Researcher: The target is the crossover junction endodeoxyribonuclease RuvC from the PVC group, and the binder is a 90-residue minibinder.

Target sequence: MKVLGIDASLRGTGLAVIELEGSRLAARHWEVVKMPPKAPHSECLRTIRARMDAVLAEHRPAAAAVEGGFFFKNAKVAMVLGEVRGVAIASCAAAGVPVFEYSPRRAKQNVTGWGAAPKEQVAKMVKAVLGLAEIPPADATDAFALALCHAQTRRDVLPGEPI

Starting design: MSLADDLAELSDEEVEQVIAVLRIMARPGGRREAFEEIVKFPADSAAARLLAQTHVGGDRLLLELLELIMDRPANREPAREVYDRVIRRR

The predicted pose of the binder on its target:
């Protein structure tokens, strides 16, 4: 079973694919969709869609995990994030891949046992759990943590409903 | 990499260090304390991989790793002690 993690960001969307085989977890893919600071907004969204579609076609995950349960004080930031999430979610739907939400606190709790764990220590755990050659950029590490959270939820408790 | 492959990379002394952290994991509410010990290992090490995978994998993977460790004569009794503790708290 493969799970896609998505850390949505206009200029730095993290994508990570893990595979759960029995009790073992393996990394299959990660990337950060980086865009220049001055790249047009529409070009950022187009590029994210293209990478999403390619990753979904290549890896064919059984589910995707995205960050949810968040609060944004700035309405413009919230709208931009909603646009990125919308592109990612629509790509998953087109590929027949259900999408699940996990809070950052829940993802940290799953990886470390501590919902407020320092980011650098969470990254060490992600690297160790998956046997990565190096600690990936933060956006990819966050995507891995979301995917791991979904994979662990499937084993221990019933997942919530897809969005 | 399987648990068995990573375990085969370790000396009996390194396996003793792994067991010590697994004992912490076996305690009720011990996941945070075990995490604090795991991050002290080199992130590239087989020991860190074993511990991190069992930490995230829960009791099923913890018991699987302990069963593999019990195949090693030098580590059998300490591993059995932790195994029995996990079983009792379930």
């Amino acid at each position: 079973m493969k799970v896609l993690g998505i850390d949505a960001s206009l200029r730095g969307t993290g994508l990570a694919v893990i595979e759960l085989e029995g009790s073992r977890l393996a990394a299959r893919h990660w990337e950060v969709v980086k865009m220049p600071p001055k790249a047009p907004h529409s070009e950022c969204l187009r590029t994210i869609r293209a990478r999403m579609d390619a990753v979904l076609a290549e890896h064919r995950p059984a589910a995707a995990a995205v960050e949810g349960g968040f609060f944004f004080k700035n309405a413009k930031v919230a709208m931009v994030l909603g646009e990125v999430r919308g592109v990612a979610i629509a790509s998953c739907a087109a590929a027949g891949v259900p999408v699940f939400e996990y809070s950052p606190r829940r993802a940290k709790q799953n990886v470390t046992g501590w919902g407020a764990a320092p980011k650098e220590q969470v990254a060490k755990m992600v690297k160790a759990v998956l046997g990565l050659a190096e600690i990936p950029p933060a956006d990819a590490t966050d995507a891995f943590a979301l995917a791991l959270c979904h994979a662990q939820t499937r084993r221990d408790v019933l997942p919530g409903e897809p969005i | 990499m399987s648990l068995a492959d990573d375990l085969a990379e370790l000396s009996d002394e390194e396996v003793e260090q792994v067991i010590a952290v697994l004992r912490i994991m076996a305690r009720p509410g011990g996941r945070r304390e075990a995490f604090e010990e795991i991050v002290k290992f080199p992130a590239d090490s087989a020991a860190a991989r074993l511990l991190a995978q069992t930490h995230v994998g829960g009791d099923r993977l913890l018991l699987e790793l302990l069963e593999l460790i019990m195949d090693r004569p030098a580590n059998r009794e300490p591993a059995r002690e932790v195994y029995d503790r996990v079983i009792r708290r379930r």

How does the binder sit?

Modeller: All structures and binding outcomes here are computed predictions, not measurements. Binder helices 3 and 4 lie against the target's helical residues around T112 and M125. Binder F35, I38, A52 and H55 gather on target M125, while binder R32 rests on W114 in a target loop. Binder R31, Q53 and H55 hydrogen-bond to the target backbone, and helix 5 reaches target S23.

Researcher: What does F35W+Q53R do?

Modeller: It is strongly disfavored by the calculation. In helix 3, F35 lies against target T112, W114, A117, Q121 and M125. In helix 4, Q53 hydrogen-bonds to the backbone of target V129. The larger replacements may crowd these sites, but the design has no reliable pose, and neither mutation can be singled out.

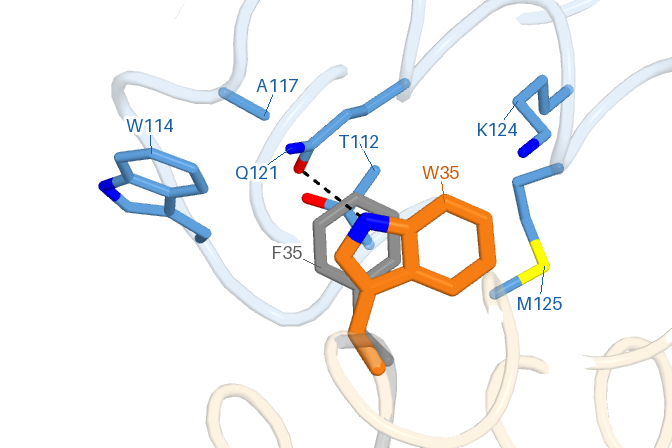
F35W, with the old side chain gray, the new one orange and target residues, including W114 and M125, blue. Throughout, dashed lines are the polar contacts of just the one model drawn; the discussion ignores those that don't recur across predictions.

Researcher: And L61Y, in helix 5?

Modeller: That is predicted to be deleterious. Tyrosine keeps leucine's contact with target S23 and adds hydrogen bonds to its backbone and to target R155. However, binder R60 now sits near R155, and binder A43 leaves target K127. Charge repulsion and lost packing may outweigh the new bonds.

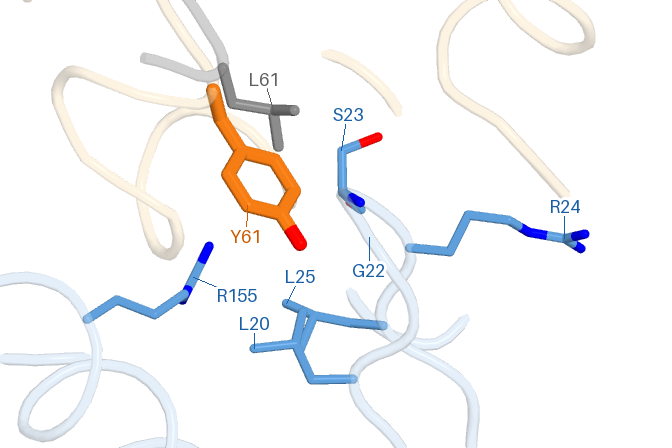
L61Y beside target S23, R24 and R155.

Researcher: What about A52T+E64L?

Modeller: The pair is computed to be highly unfavorable. A52, in helix 4, nestles against target M125, A128 and V129, whereas E64, in helix 5, only grazes target S23. A branched, polar threonine might fit poorly in that nonpolar spot, but no dependable pose emerges, and E64L could also be responsible.

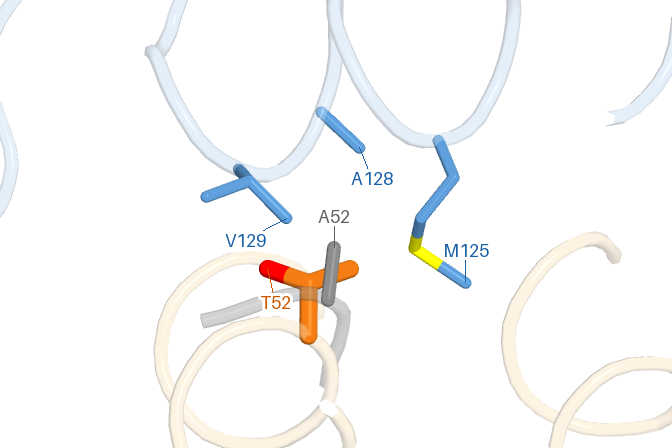
A52T among target M125, A128 and V129.

Researcher: How does L3A fare, in helix 1?

Modeller: It is predicted to be neutral. Leucine and alanine both just brush target R24, so trimming the side chain removes little. Binder V56 loses its contact with target V129 at no evident cost.

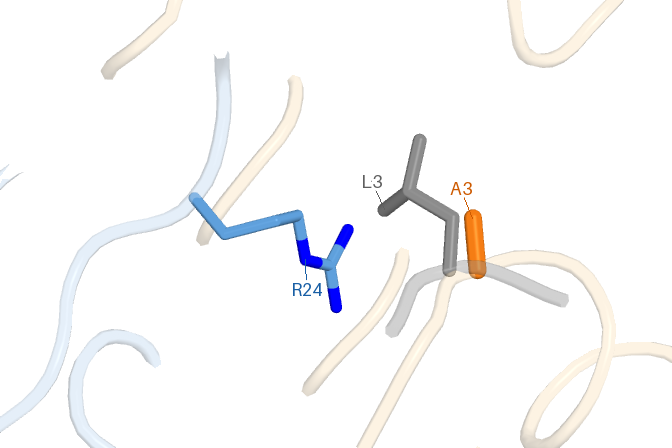
L3A near target R24.

Researcher: And D5E, in the same helix?

Modeller: The calculation is indifferent to it. The acid grows longer, but neither version has a lasting contact with the target.

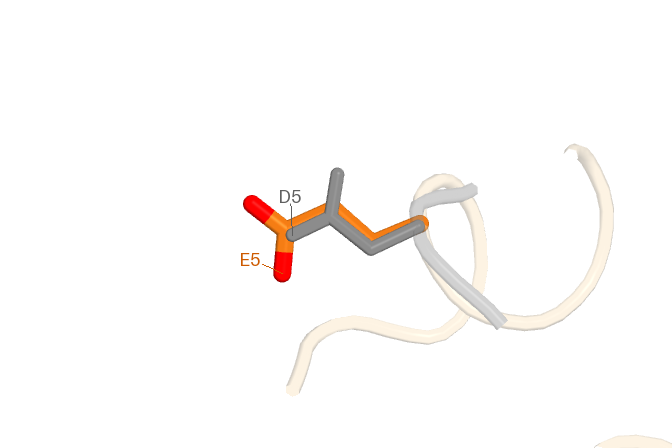
D5E, with no target residue close enough to draw.

Researcher: What happens with A43L?

Modeller: It is predicted to be beneficial. Alanine, in the loop after helix 3, touches target K127, while leucine reaches K124 as well. Lysine has a hydrocarbon stem beneath its charged tip, which probably gives leucine a surface to cover. Binder Q53 also gains a hydrogen bond to the backbone of target L25. This design becomes the template, the one that new mutations are built on and compared with.

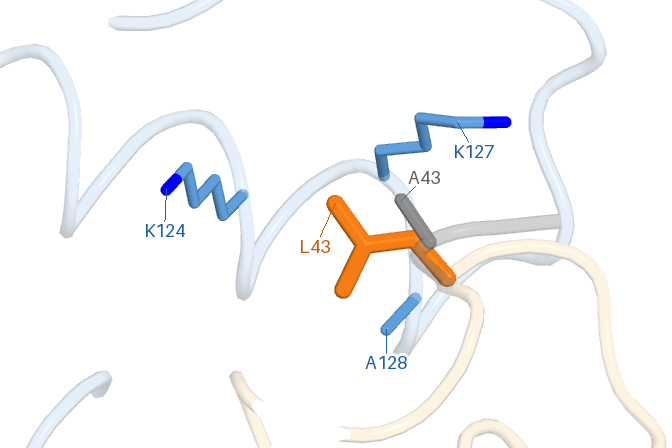
A43L beside target K124, K127 and A128.

Researcher: What does L3A do on this template?

Modeller: It is computed to be neutral here too. Contact with target R24 stays marginal, and binder E64 loses a hydrogen bond to target S23. The template keeps L3.

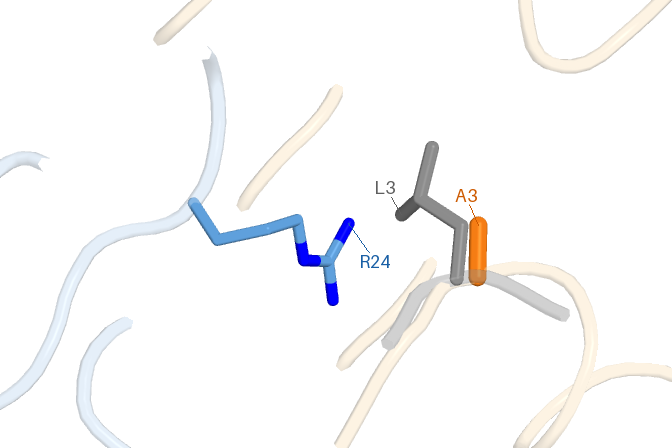
L3A alongside target R24.

Researcher: How about V39L, in helix 3?

Modeller: The calculation favors it. Valine touches target M125, while the longer leucine lies against Q121 and K124 instead. It plausibly covers the stems of these polar side chains, next to binder L43. V39L joins A43L in the template.

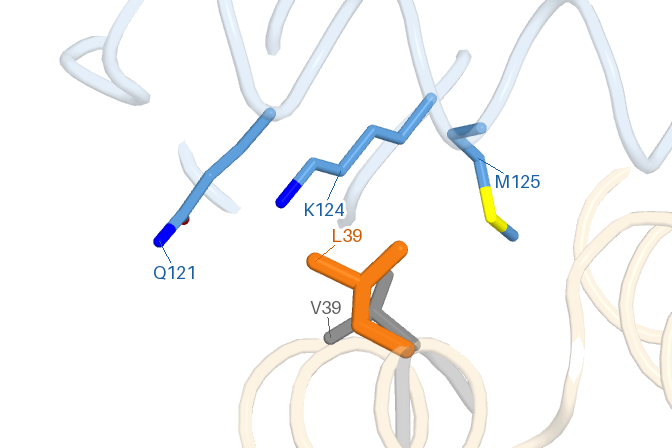
V39L with target Q121, K124 and M125.

Researcher: And D44G, in the loop?

Modeller: That mutation is computed to be unfavorable. Aspartate and glycine both make only glancing contact with target K127, so the contacts don't explain it. Glycine may loosen the loop carrying L43, or removing the acid may weaken a longer-range attraction to the lysine.

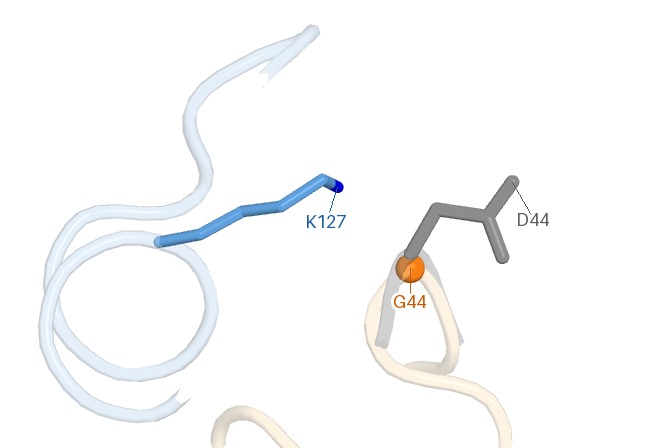
D44G near target K127.

Researcher: What does F35Y give?

Modeller: A design that the calculation disfavors. In this template, F35 contacts target T112, Q121 and M125. Tyrosine keeps those, adds W114 and hydrogen-bonds to Q121, but binder A52 comes away from M125. The hydroxyl may be costly to bury or may nudge the helices out of place.

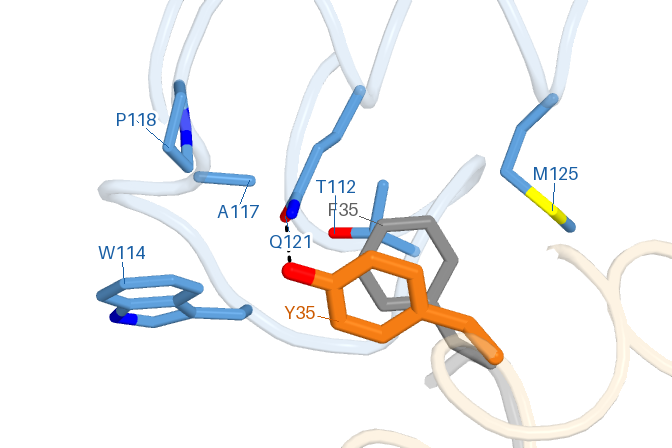
F35Y among target T112, W114, Q121 and M125.

Researcher: And T54A, in helix 4?

Modeller: No real change is predicted. Neither side chain engages the target steadily. Binder V56 picks up contacts with target V129 and L148, without apparent benefit, so T54 stays.

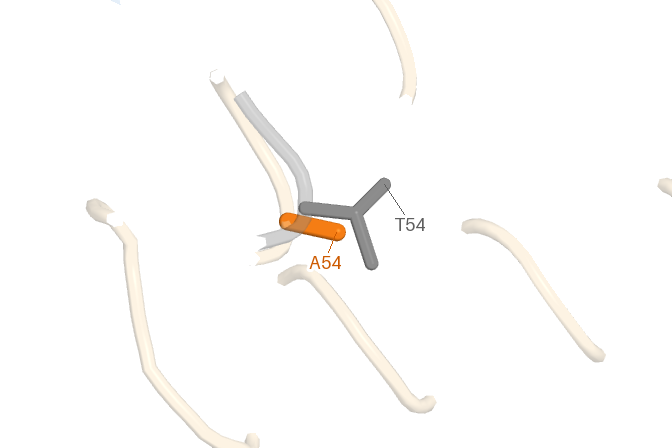
T54A, with no target residue within drawing range.

Researcher: What about R32A+A48R?

Modeller: Together they are predicted to be strongly deleterious. R32, in helix 3, lies on target W114, and arginine's flat, charged end suits an aromatic ring. A48, in helix 4, skims target A128, where arginine would add bulk and positive charge near the target's lysines. Either mutation could do harm, and the pose is too uncertain to show new contacts.

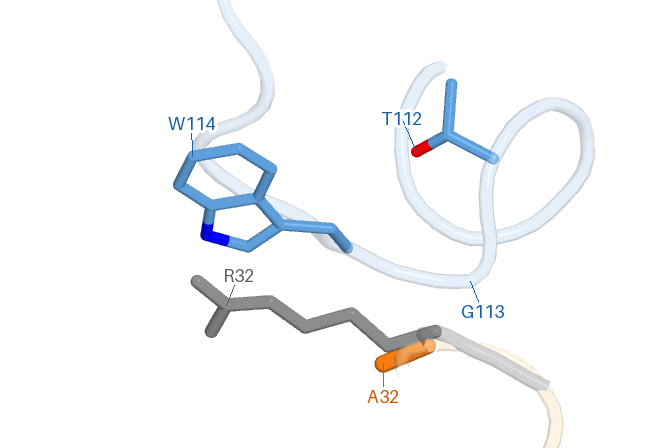
R32A beside target T112, G113 and W114.

Researcher: How does H55Y+V56L fare, in helix 4?

Modeller: It is disfavored by the calculation. Tyrosine keeps histidine's packing on target T112 and M125, but trades a hydrogen bond to the V111 backbone for bonds to the backbone of T112 and G113. Leucine extends valine's contact with target V111 to V129 and L148. Meanwhile, binder R31 loses its hydrogen bonds to the backbone of target Q109 and N110, and binder L3 leaves target R24. The combined bulk may shift the binder off those anchors.

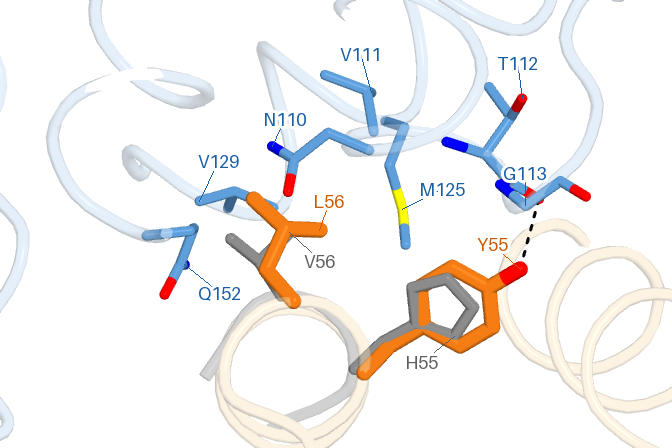
H55Y and V56L near target V111, T112, M125 and V129.

Researcher: And L3A+D6E, both in helix 1?

Modeller: That combination is computed to be favorable. Alanine gives up most of leucine's contact with target R24, but where D6 hardly reaches that arginine, the longer E6 forms a salt bridge with it. Binder R49 also settles against target G131, and binder Q53 against target L25. Since L3A alone is neutral on earlier templates, D6E is the likelier cause, though it is never tested alone. Both mutations enter the template.

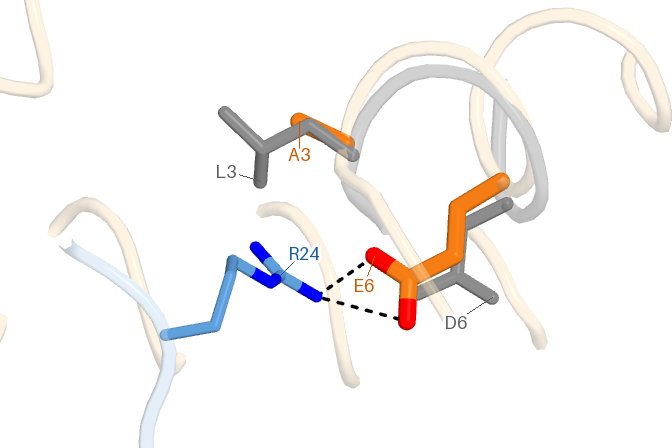
L3A and D6E beside target R24.

Researcher: What does I19V+F35G do?

Modeller: It is predicted to be neutral. Position 19, in helix 2, makes no stable target contact with either residue. Glycine loses nearly all of F35's packing on target T112, Q121 and M125, and binder A52 also leaves M125. Binder L39 gains contact with M125, which may partly compensate. The ring therefore looks dispensable in this setting, and the template is unchanged.

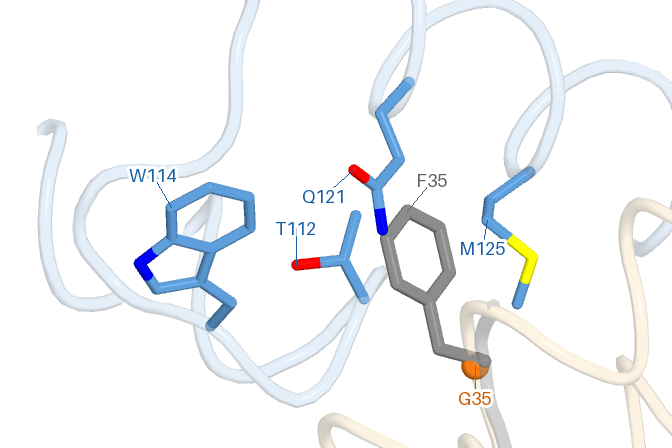
F35G with target T112, W114, Q121 and M125.

Researcher: Which design is best overall?

Modeller: The one carrying L3A+D6E+V39L+A43L. It is strongly favored over the start by the calculation, and its interface is predicted with confidence.

Final design: MSAADELAELSDEEVEQVIAVLRIMARPGGRREAFEEILKFPLDSAAARLLAQTHVGGDRLLLELLELIMDRPANREPAREVYDRVIRRR

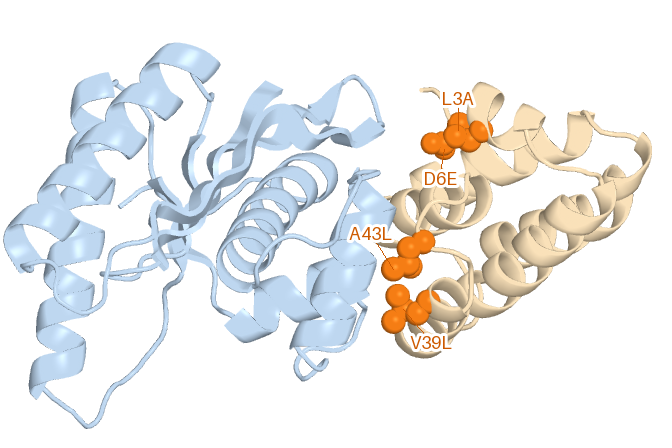
The final complex, with the target pale blue, the binder pale orange and the side chains that differ from the start as orange spheres.

Researcher: So what does this target want from a binder?

Modeller: The predictions favor leucines at binder positions 39 and 43, covering target Q121, K124 and K127, and probably a glutamate at 6, long enough to pair with target R24. The best design retains F35, I38, a small A52 and H55 around target M125, R32 on target W114, and hydrogen bonds from R31 and Q53 to the target backbone. The individual importance of most of these is untested, and F35 can give way to glycine alongside I19V.

The predictions argue against tyrosine at 35 or 61, despite the added hydrogen bonds, and against glycine at 44. Larger side chains at 35 and 53, or at 55 and 56, are disfavored as pairs, as are A52T+E64L and R32A+A48R. Modest changes at positions away from the target, such as 5 and 54, make little predicted difference.